Designing a minibinder against a Halorhabdus thioredoxin domain protein

A tryptophan was the most distinctive residue of the site, its broad ring sitting just before the paired cysteines typical of thioredoxins. The target was a thioredoxin domain protein from Halorhabdus, possibly one domain of a longer chain, and the binder was a 90-residue miniprotein. All structures and effects here were computed, not measured, with a prediction model's rating of the interface behind each outcome.

Target sequence: MTVTLMDFQADWCGPCKTQEPILEELEDDWPEVDFERIDVEEKQDIANEYQVRSLPTLIIENDDGVVERFIGVTQGDDIETALEEASA

Starting binder sequence: GLRSRNIPLEVYVSYLEAEREESEELERIRRVTRRIAREIAEEVDIRDFEAFQDELERRMYRELGIEDFLAGFELKDDTLYIEIAIYLNQ

Predicted structure:
Amino acid sequence: MTVTLMDFQADWCGPCKTQEPILEELEDDWPEVDFERIDVEEKQDIANEYQVRSLPTLIIENDDGVVERFIGVTQGDDIETALEEASA
Amino acid sequence: GLRSRNIPLEVYVSYLEAEREESEELERIRRVTRRIAREIAEEVDIRDFEAFQDELERRMYRELGIEDFLAGFELKDDTLYIEIAIYLNQ
């Protein structure tokens, strides 16, 4: 099962900067997950595909599709629960 | 935590993409956008960013005709921080 966490963000976005260290900490615990930062200003097509309207938006998906979507700064415990579900 | 019902809210409005509109119109848009955000914060649970976003989209369209914007959300120390970036092209 391939698991990806997409972090939709922008350089102007203050909340996105708060989210960043939370994700960096999770990367250490989840080396099998692909953590991708997606700049919505540079990748508008991808942001539109996932209907991203708020930042940060975290999308966790696996081979079966989108498992979970979080809007706004999201704490590591909630993200980790979704990663466990996606890896099952 | 205190007995007050006042909701601490910080709203920042910015504009994205180049445009040539005069600052008076942009100031009006900023003022209305900030009022909309304050009203929503008094009506929905500020911990529910999805509900906040849904209301924001509805009211921004209804009152300003604006569909193209992004909102950033963070709740820190009981203060809701909202950053609204509006695309004024097209």
């Amino acid at each position: 099962m391939t698991v990806t966490l997409m972090d939709f963000q922008a350089d102007w976005c203050g909340p996105c900067k708060t989210q960043e260290p939370i994700l960096e900490e999770l990367e250490d615990d989840w080396p099998e997950v692909d953590f991708e930062r997606i700049d919505v200003e540079e990748k508008q097509d991808i942001a539109n595909e996932y209907q991203v309207r708020s930042l940060p938006t975290l999308i966790i998906e696996n081979d079966d599709g989108v498992v979970e979507r979080f809007i706004g700064v999201t704490q590591g415990d909630d993200i980790e629960t979704a990663l466990e579900e996606a890896s099952a | 935590g205190l007995r007050s019902r006042n909701i601490p809210l910080e709203v920042y409005v910015s504009y994205l993409e180049a445009e040539r509109e005069e600052s008076e119109e942009l100031e009006r848009i900023r003022r209305v956008t900030r009022r909309i955000a304050r009203e929503i914060a008094e009506e929905v649970d500020i911990r529910d960013f999805e509900a906040f976003q849904d209301e924001l989209e509805r009211r921004m369209y209804r009152e300003l005709g604006i569909e193209d914007f992004l909102a950033g959300f963070e709740l820190k120390d009981d203060t809701l921080y909202i950053e609204i970036a509006i695309y004024l092209n097209q």

In the starting model, the tryptophan, target W12, lay against binder L16, L70 and A85. The binder's second strand made backbone hydrogen bonds with target L55 and V73, while its second helix met target R53, S54, I71 and G72. A script chose the mutations, all in the binder, and each candidate was built on and compared with the best design so far.

1. The first candidate changed Q to H at position 53, F to Y at position 73 and Y to R at position 81, and was predicted to strengthen binding. In the second helix, binder Q53 had touched target R53 and hydrogen-bonded to target S54. The histidine lay against both and bonded to the backbone of target R53. Binder Y73 kept the phenylalanine's contacts, and R81 grazed target G14 and P15, where tyrosine had made no steady contact. Binder E83 also gained target P15, while E50 lost its packing against target I71. The histidine's polar ring may have helped, but no mutation was tested alone. All three were carried forward.

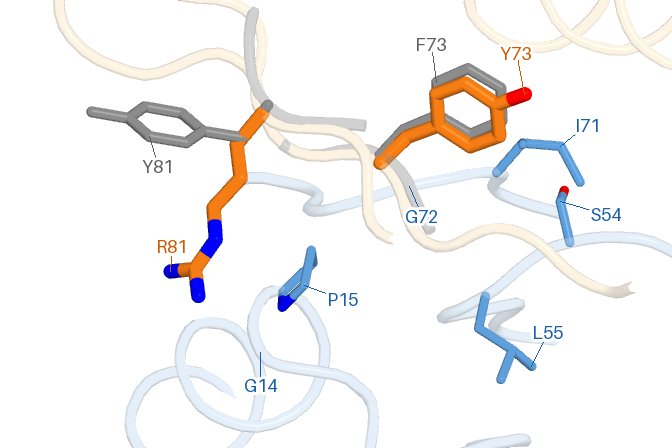
F to Y at position 73 and Y to R at position 81 near target G14, P15, S54 and L55, with old side chains gray, new ones orange and target residues blue. Each close-up shows one of several predicted models, with close polar atoms joined by dashes; the text goes by what most predictions agree on, which may be fewer bonds.

2. Changing E to R at position 74 and E to Y at position 83 was strongly disfavored by the calculation. Binder E74, in the second strand, had rested on target P15, T18 and V73 and hydrogen-bonded to T18. Binder E83, in the third, had touched target W12 and P15 and bonded to the G14 backbone. The model could not place this candidate reliably, so its new contacts were unknown. Removing both carboxylates may have cost those bonds.

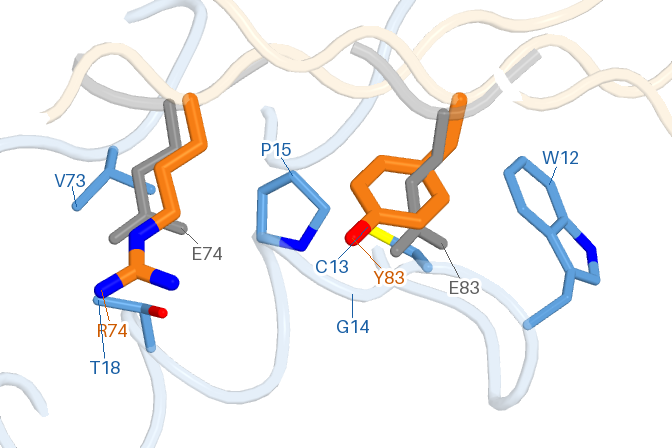
E to R at position 74 and E to Y at position 83, with target W12, G14, P15 and T18.

3. With E to K at position 17 and G to L at position 72, the binder was far less likely to bind, by the model. No dependable complex emerged. Binder E17, in a loop, had no steady target contact, but binder G72, in the second strand, lay just within reach of target W12, C13, P15 and L55. Glycine has no side chain, so leucine plausibly crowded this close approach.

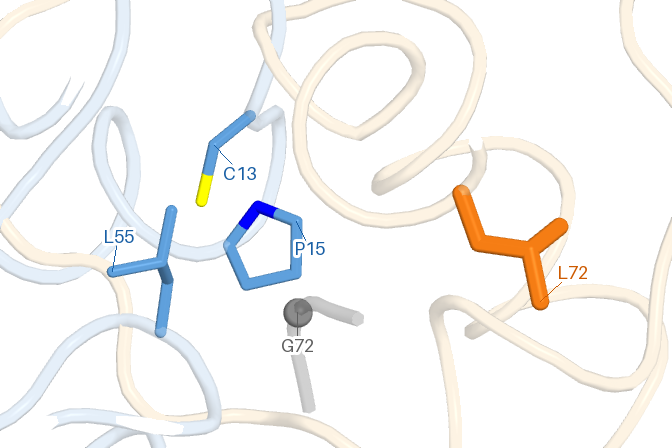
G to L at position 72, overlaid on the earlier pose beside target C13, P15 and L55.

4. The mutations E to D at position 57, Y to W at position 73 and E to V at position 74 were expected to reduce affinity sharply. Binder E57, in the second helix, had formed a salt bridge with target R53, and binder Y73 had rested on target S54. The binding arrangement became uncertain. Aspartate has less reach, tryptophan needs more room, and valine cannot supply a side-chain hydrogen bond to target T18, so any of them could have contributed.

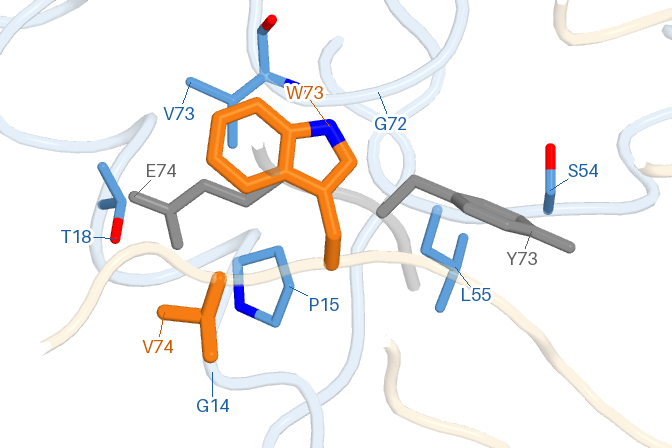
Y to W at position 73 and E to V at position 74, overlaid on the earlier pose near target T18, S54, L55 and V73.

5. Pairing E to L at position 57 with E to R at position 74 was predicted to diminish binding greatly. The model again settled on no reliable placement. Leucine could not reproduce the salt bridge to target R53, and arginine put a long, positive side chain where a carboxylate had bonded to target T18.

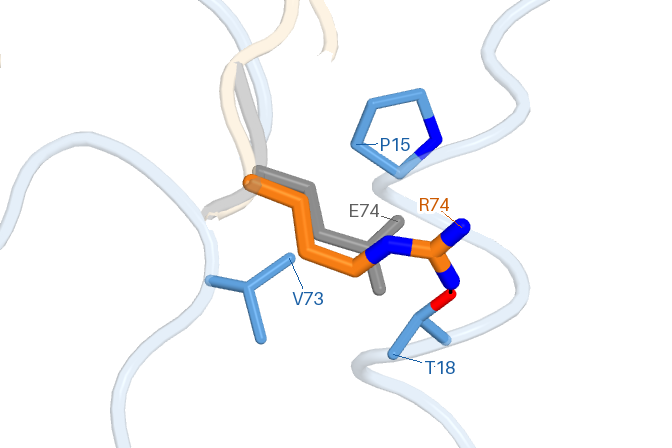
E to R at position 74, with target P15, T18 and V73.

6. This candidate carried L to V at position 70, G to I at position 72 and E to H at position 74, and the calculation strongly disfavored it. Binder L70 had contacted both target W12 and R53, a span that the shorter valine might not cover. Isoleucine added bulk at the glycine, and histidine replaced the partner of target T18. Without a trustworthy complex, these explanations remained inferences.

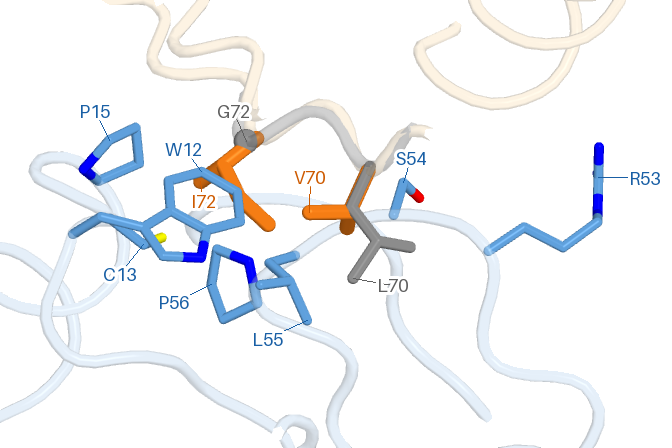
L to V at position 70 and G to I at position 72, overlaid on the earlier pose near target W12, P15, R53 and L55.

7. Much weaker binding was predicted for Y to F at position 73 together with E to M at position 74. The candidate could not be positioned with confidence. Phenylalanine had made the same contacts as tyrosine in the starting design, so suspicion fell mainly on methionine. It roughly matches glutamate in length but lacks the carboxylate that had bonded to target T18.

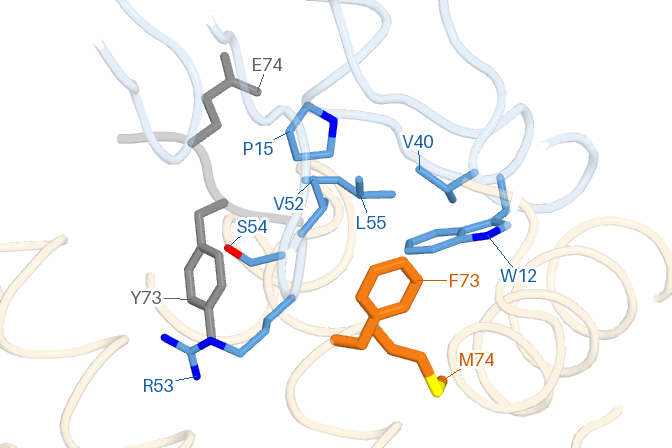
Y to F at position 73 and E to M at position 74, overlaid on the earlier pose with target P15, R53, S54 and L55.

8. Changing L to Y at position 16 and A to W at position 85 was expected to reduce affinity. Binder L16, in the first strand, had leaned on target W12, whereas tyrosine made no steady target contact. In the third strand, binder W85 touched target W12 just as alanine had. A salt bridge between binder D54 and target R53 also disappeared. The larger rings found no new partners and may have shifted the fit.

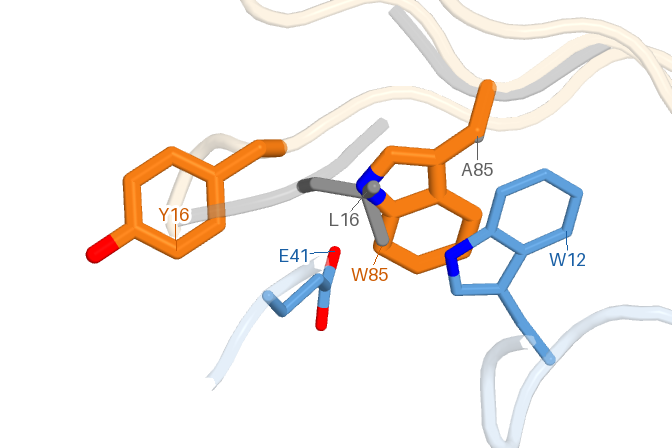
A to W at position 85 and L to Y at position 16, with target W12 and E41.

9. The combination of E to S at position 50 and L to M at position 70 left predicted binding about the same. Binder E50 had only brushed target R53 and I71, and serine still brushed the latter. Binder M70 kept target W12 and R53 and also reached S54 and L55. A flexible hydrophobic chain seemed acceptable here, although the added contacts brought no net gain. Neither mutation was kept.

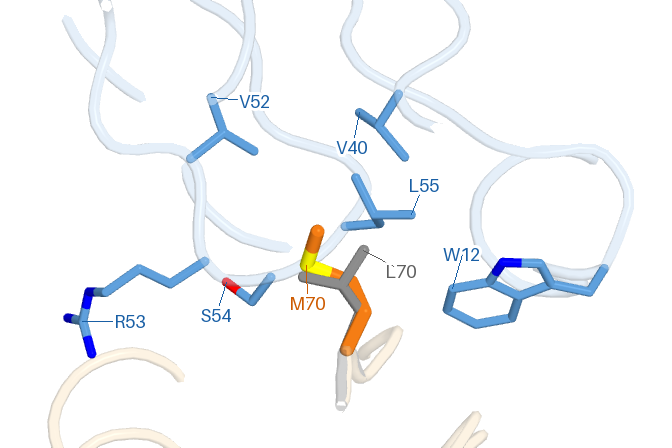
L to M at position 70, with target W12, R53, S54 and L55.

10. By the model, H to F at position 53 with L to I at position 70 made the binder much less likely to bind. No reliable arrangement was found. Phenylalanine lacks the ring nitrogens that let histidine bond to the backbone of target R53. Isoleucine branches closer to the backbone than leucine does and may have fitted poorly between target W12 and R53.

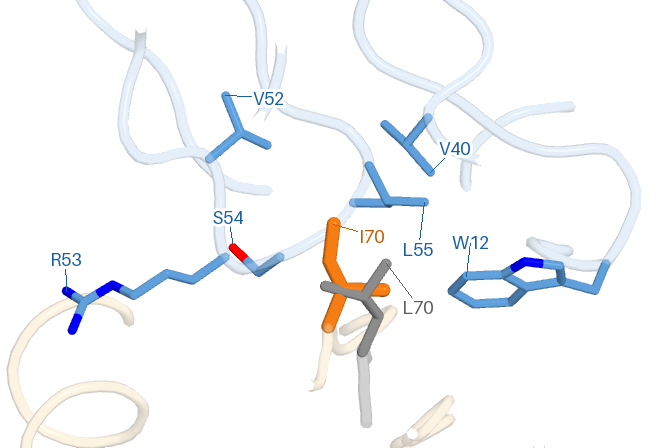
L to I at position 70, with target W12, R53, S54 and L55.

11. The mutations E to D at position 17 and E to L at position 83 were predicted to weaken binding greatly. The model could not say where this candidate would sit. Since binder E17 had no steady target partner, position 83 was the likelier cause. Leucine's side chain cannot accept a hydrogen bond from the backbone of target G14.

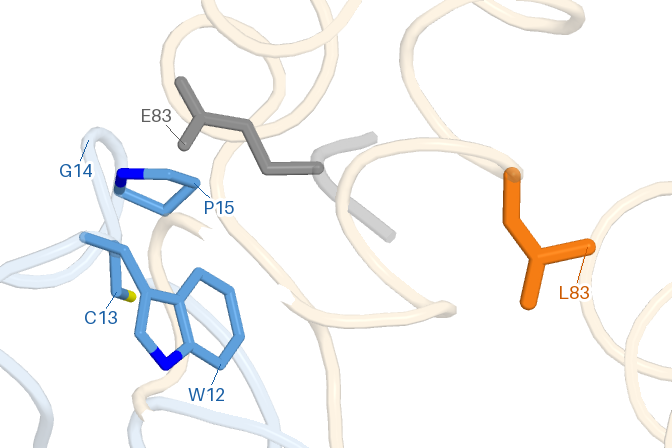
E to L at position 83, overlaid on the earlier pose beside target W12, C13, G14 and P15.

12. A steep fall in affinity was expected from E to G at position 57, L to D at position 70 and Y to E at position 73. The complex was too uncertain to show new contacts. Glycine removed a salt-bridge partner of target R53 and tends to destabilize helices. The new acids replaced a leucine and an aromatic ring that had nestled against target W12, R53 and S54, where burying charge would probably be costly.

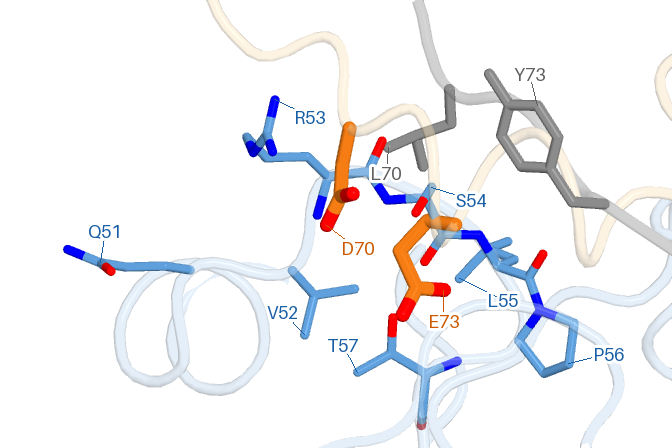
Y to E at position 73 and L to D at position 70, overlaid on the earlier pose near target R53, S54 and L55.

13. The calculation strongly disfavored F to Y at position 49, D to E at position 54 and L to S at position 70. Binder Y49 lay against target I71 and G72 as phenylalanine had, and binder E50 regained target I71. However, binder E54 lost the aspartate's salt bridge to target R53, and binder S70 kept target W12 but no longer reached R53. Reduced contact with that arginine was a plausible cause.

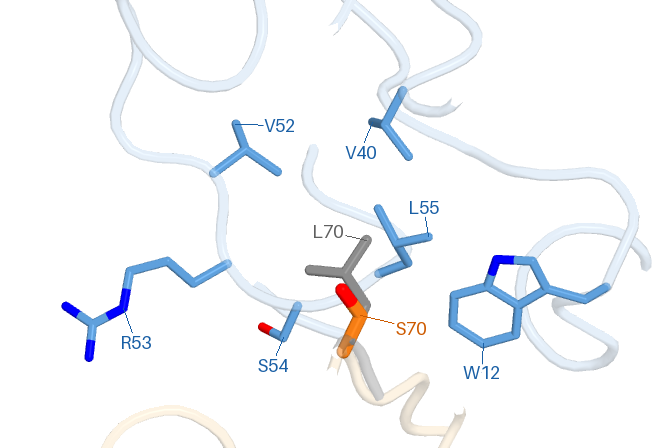
L to S at position 70, with target W12, R53, S54 and L55.

14. Changing E to Q at position 50 and E to Y at position 74 was predicted to diminish binding markedly. Binder Q50 sat against target I71, which glutamate had only skimmed. Binder Y74 still touched target P15, T18 and V73, but the hydrogen bond to T18 was gone. This suggested that covering the patch was insufficient without the glutamate's bond or charge.

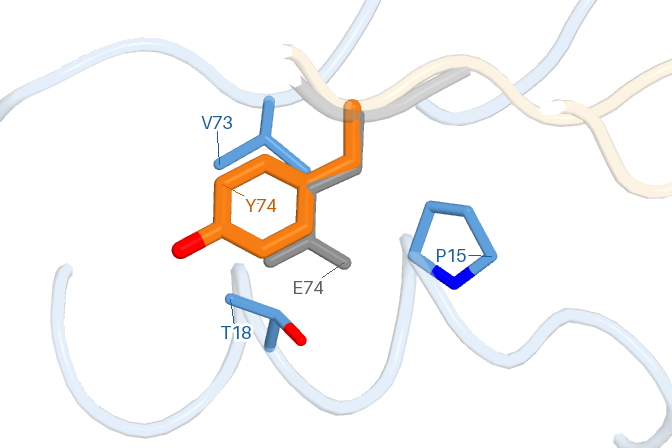
E to Y at position 74, with target P15, T18 and V73.

15. Together, L to K at position 16 and E to D at position 83 were expected to enhance affinity. Binder K16 touched target W12 as leucine had and added a salt bridge to target E41, a pairing suited to lysine's long, positively tipped chain. Binder D83 preserved the glutamate's contacts, including the bond to target G14, and binder Y87 gained a hydrogen bond to target W12. The credit could not be divided, and both mutations were carried forward.

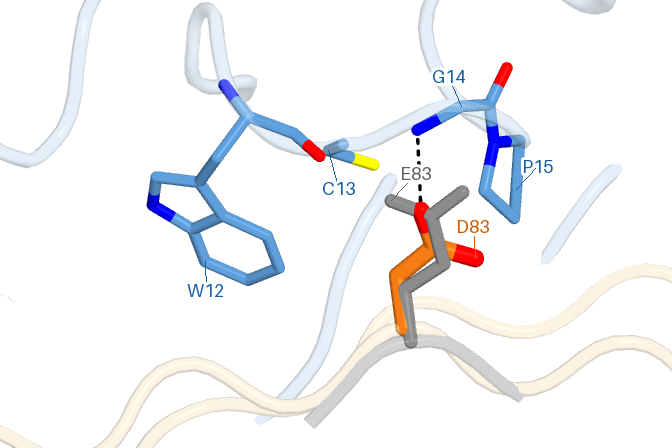
E to D at position 83, with target W12, C13, G14 and P15.

16. With L to I at position 70, A to F at position 71 and E to T at position 74, predicted binding weakened drastically. No placement was dependable. Binder A71 had made a backbone hydrogen bond with target L55, which a bulky ring might have disturbed. Isoleucine again altered the shape at position 70, and threonine may have been too short to reach target T18.

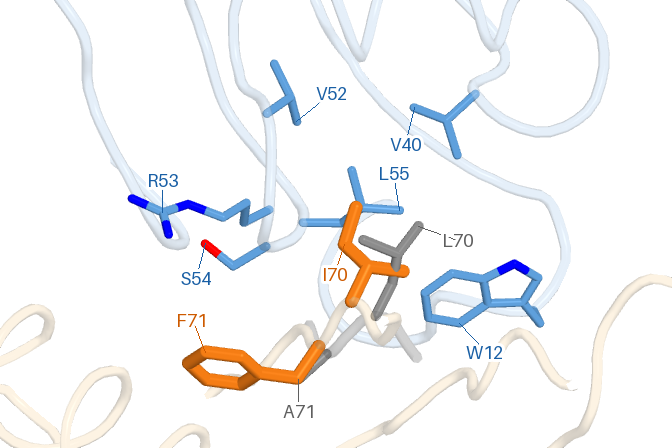
L to I at position 70 and A to F at position 71, with target W12, R53, S54 and L55.

17. Changing E to G at position 17 and E to S at position 22 was predicted to boost binding. Neither loop position had a steady target contact before or after, and binder K16 lost its packing against target W12, so the contacts did not explain the gain. Altered loop flexibility or less negative charge facing an acidic target might have contributed. Both mutations were kept.

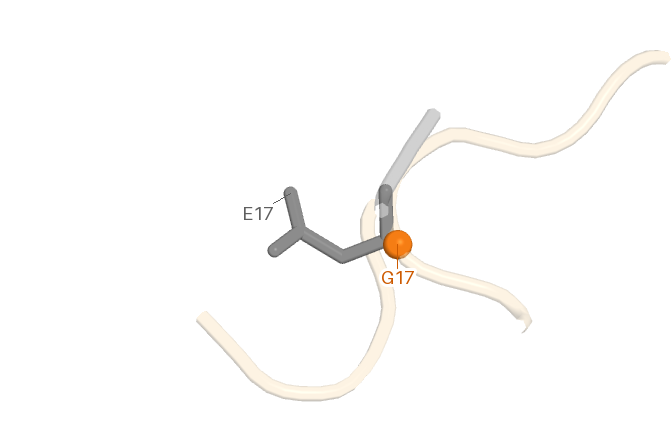
E to G at position 17, with no target residue near enough to be drawn.

Candidate 17 was the best design overall, with a confidently modelled interface and much stronger predicted binding than the start. It differed from the starting binder by K16, G17, S22, H53, Y73, R81 and D83.

Final binder sequence: GLRSRNIPLEVYVSYKGAERESSEELERIRRVTRRIAREIAEEVDIRDFEAFHDELERRMYRELGIEDFLAGYELKDDTLRIDIAIYLNQ

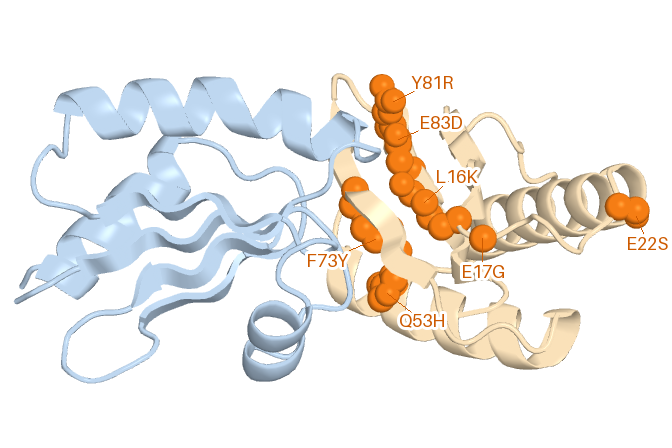
The final complex, with the target pale blue, the binder pale orange and the side chains that differ from the start as orange spheres.

Because mutations always came in groups, the preferences at single positions remained inferences. The predictions favored a binder strand that bonded to target L55 and V73 through the backbones of positions 71 and 73, with alanine at 71, glycine at 72 and an aromatic ring at 73. Leucine or methionine at binder position 70 suited the space between target W12 and R53. Glutamate at binder position 74 served target T18, and every candidate that replaced it fared far worse in the calculation. An acid at binder position 83, aspartate in the best design, met the backbone of target G14.

Around this strand, the predictions favored binder H53, D54 and E57 surrounding target R53, binder F49 against target I71 and G72, and binder K16 and Y87 engaging target E41, with Y87 and the small A85 beside target W12. They argued against bulk at binder position 72, large rings at 16 and 85 together, short, polar or beta-branched side chains at 70, and removing the carboxylates that faced target G14, T18 and R53.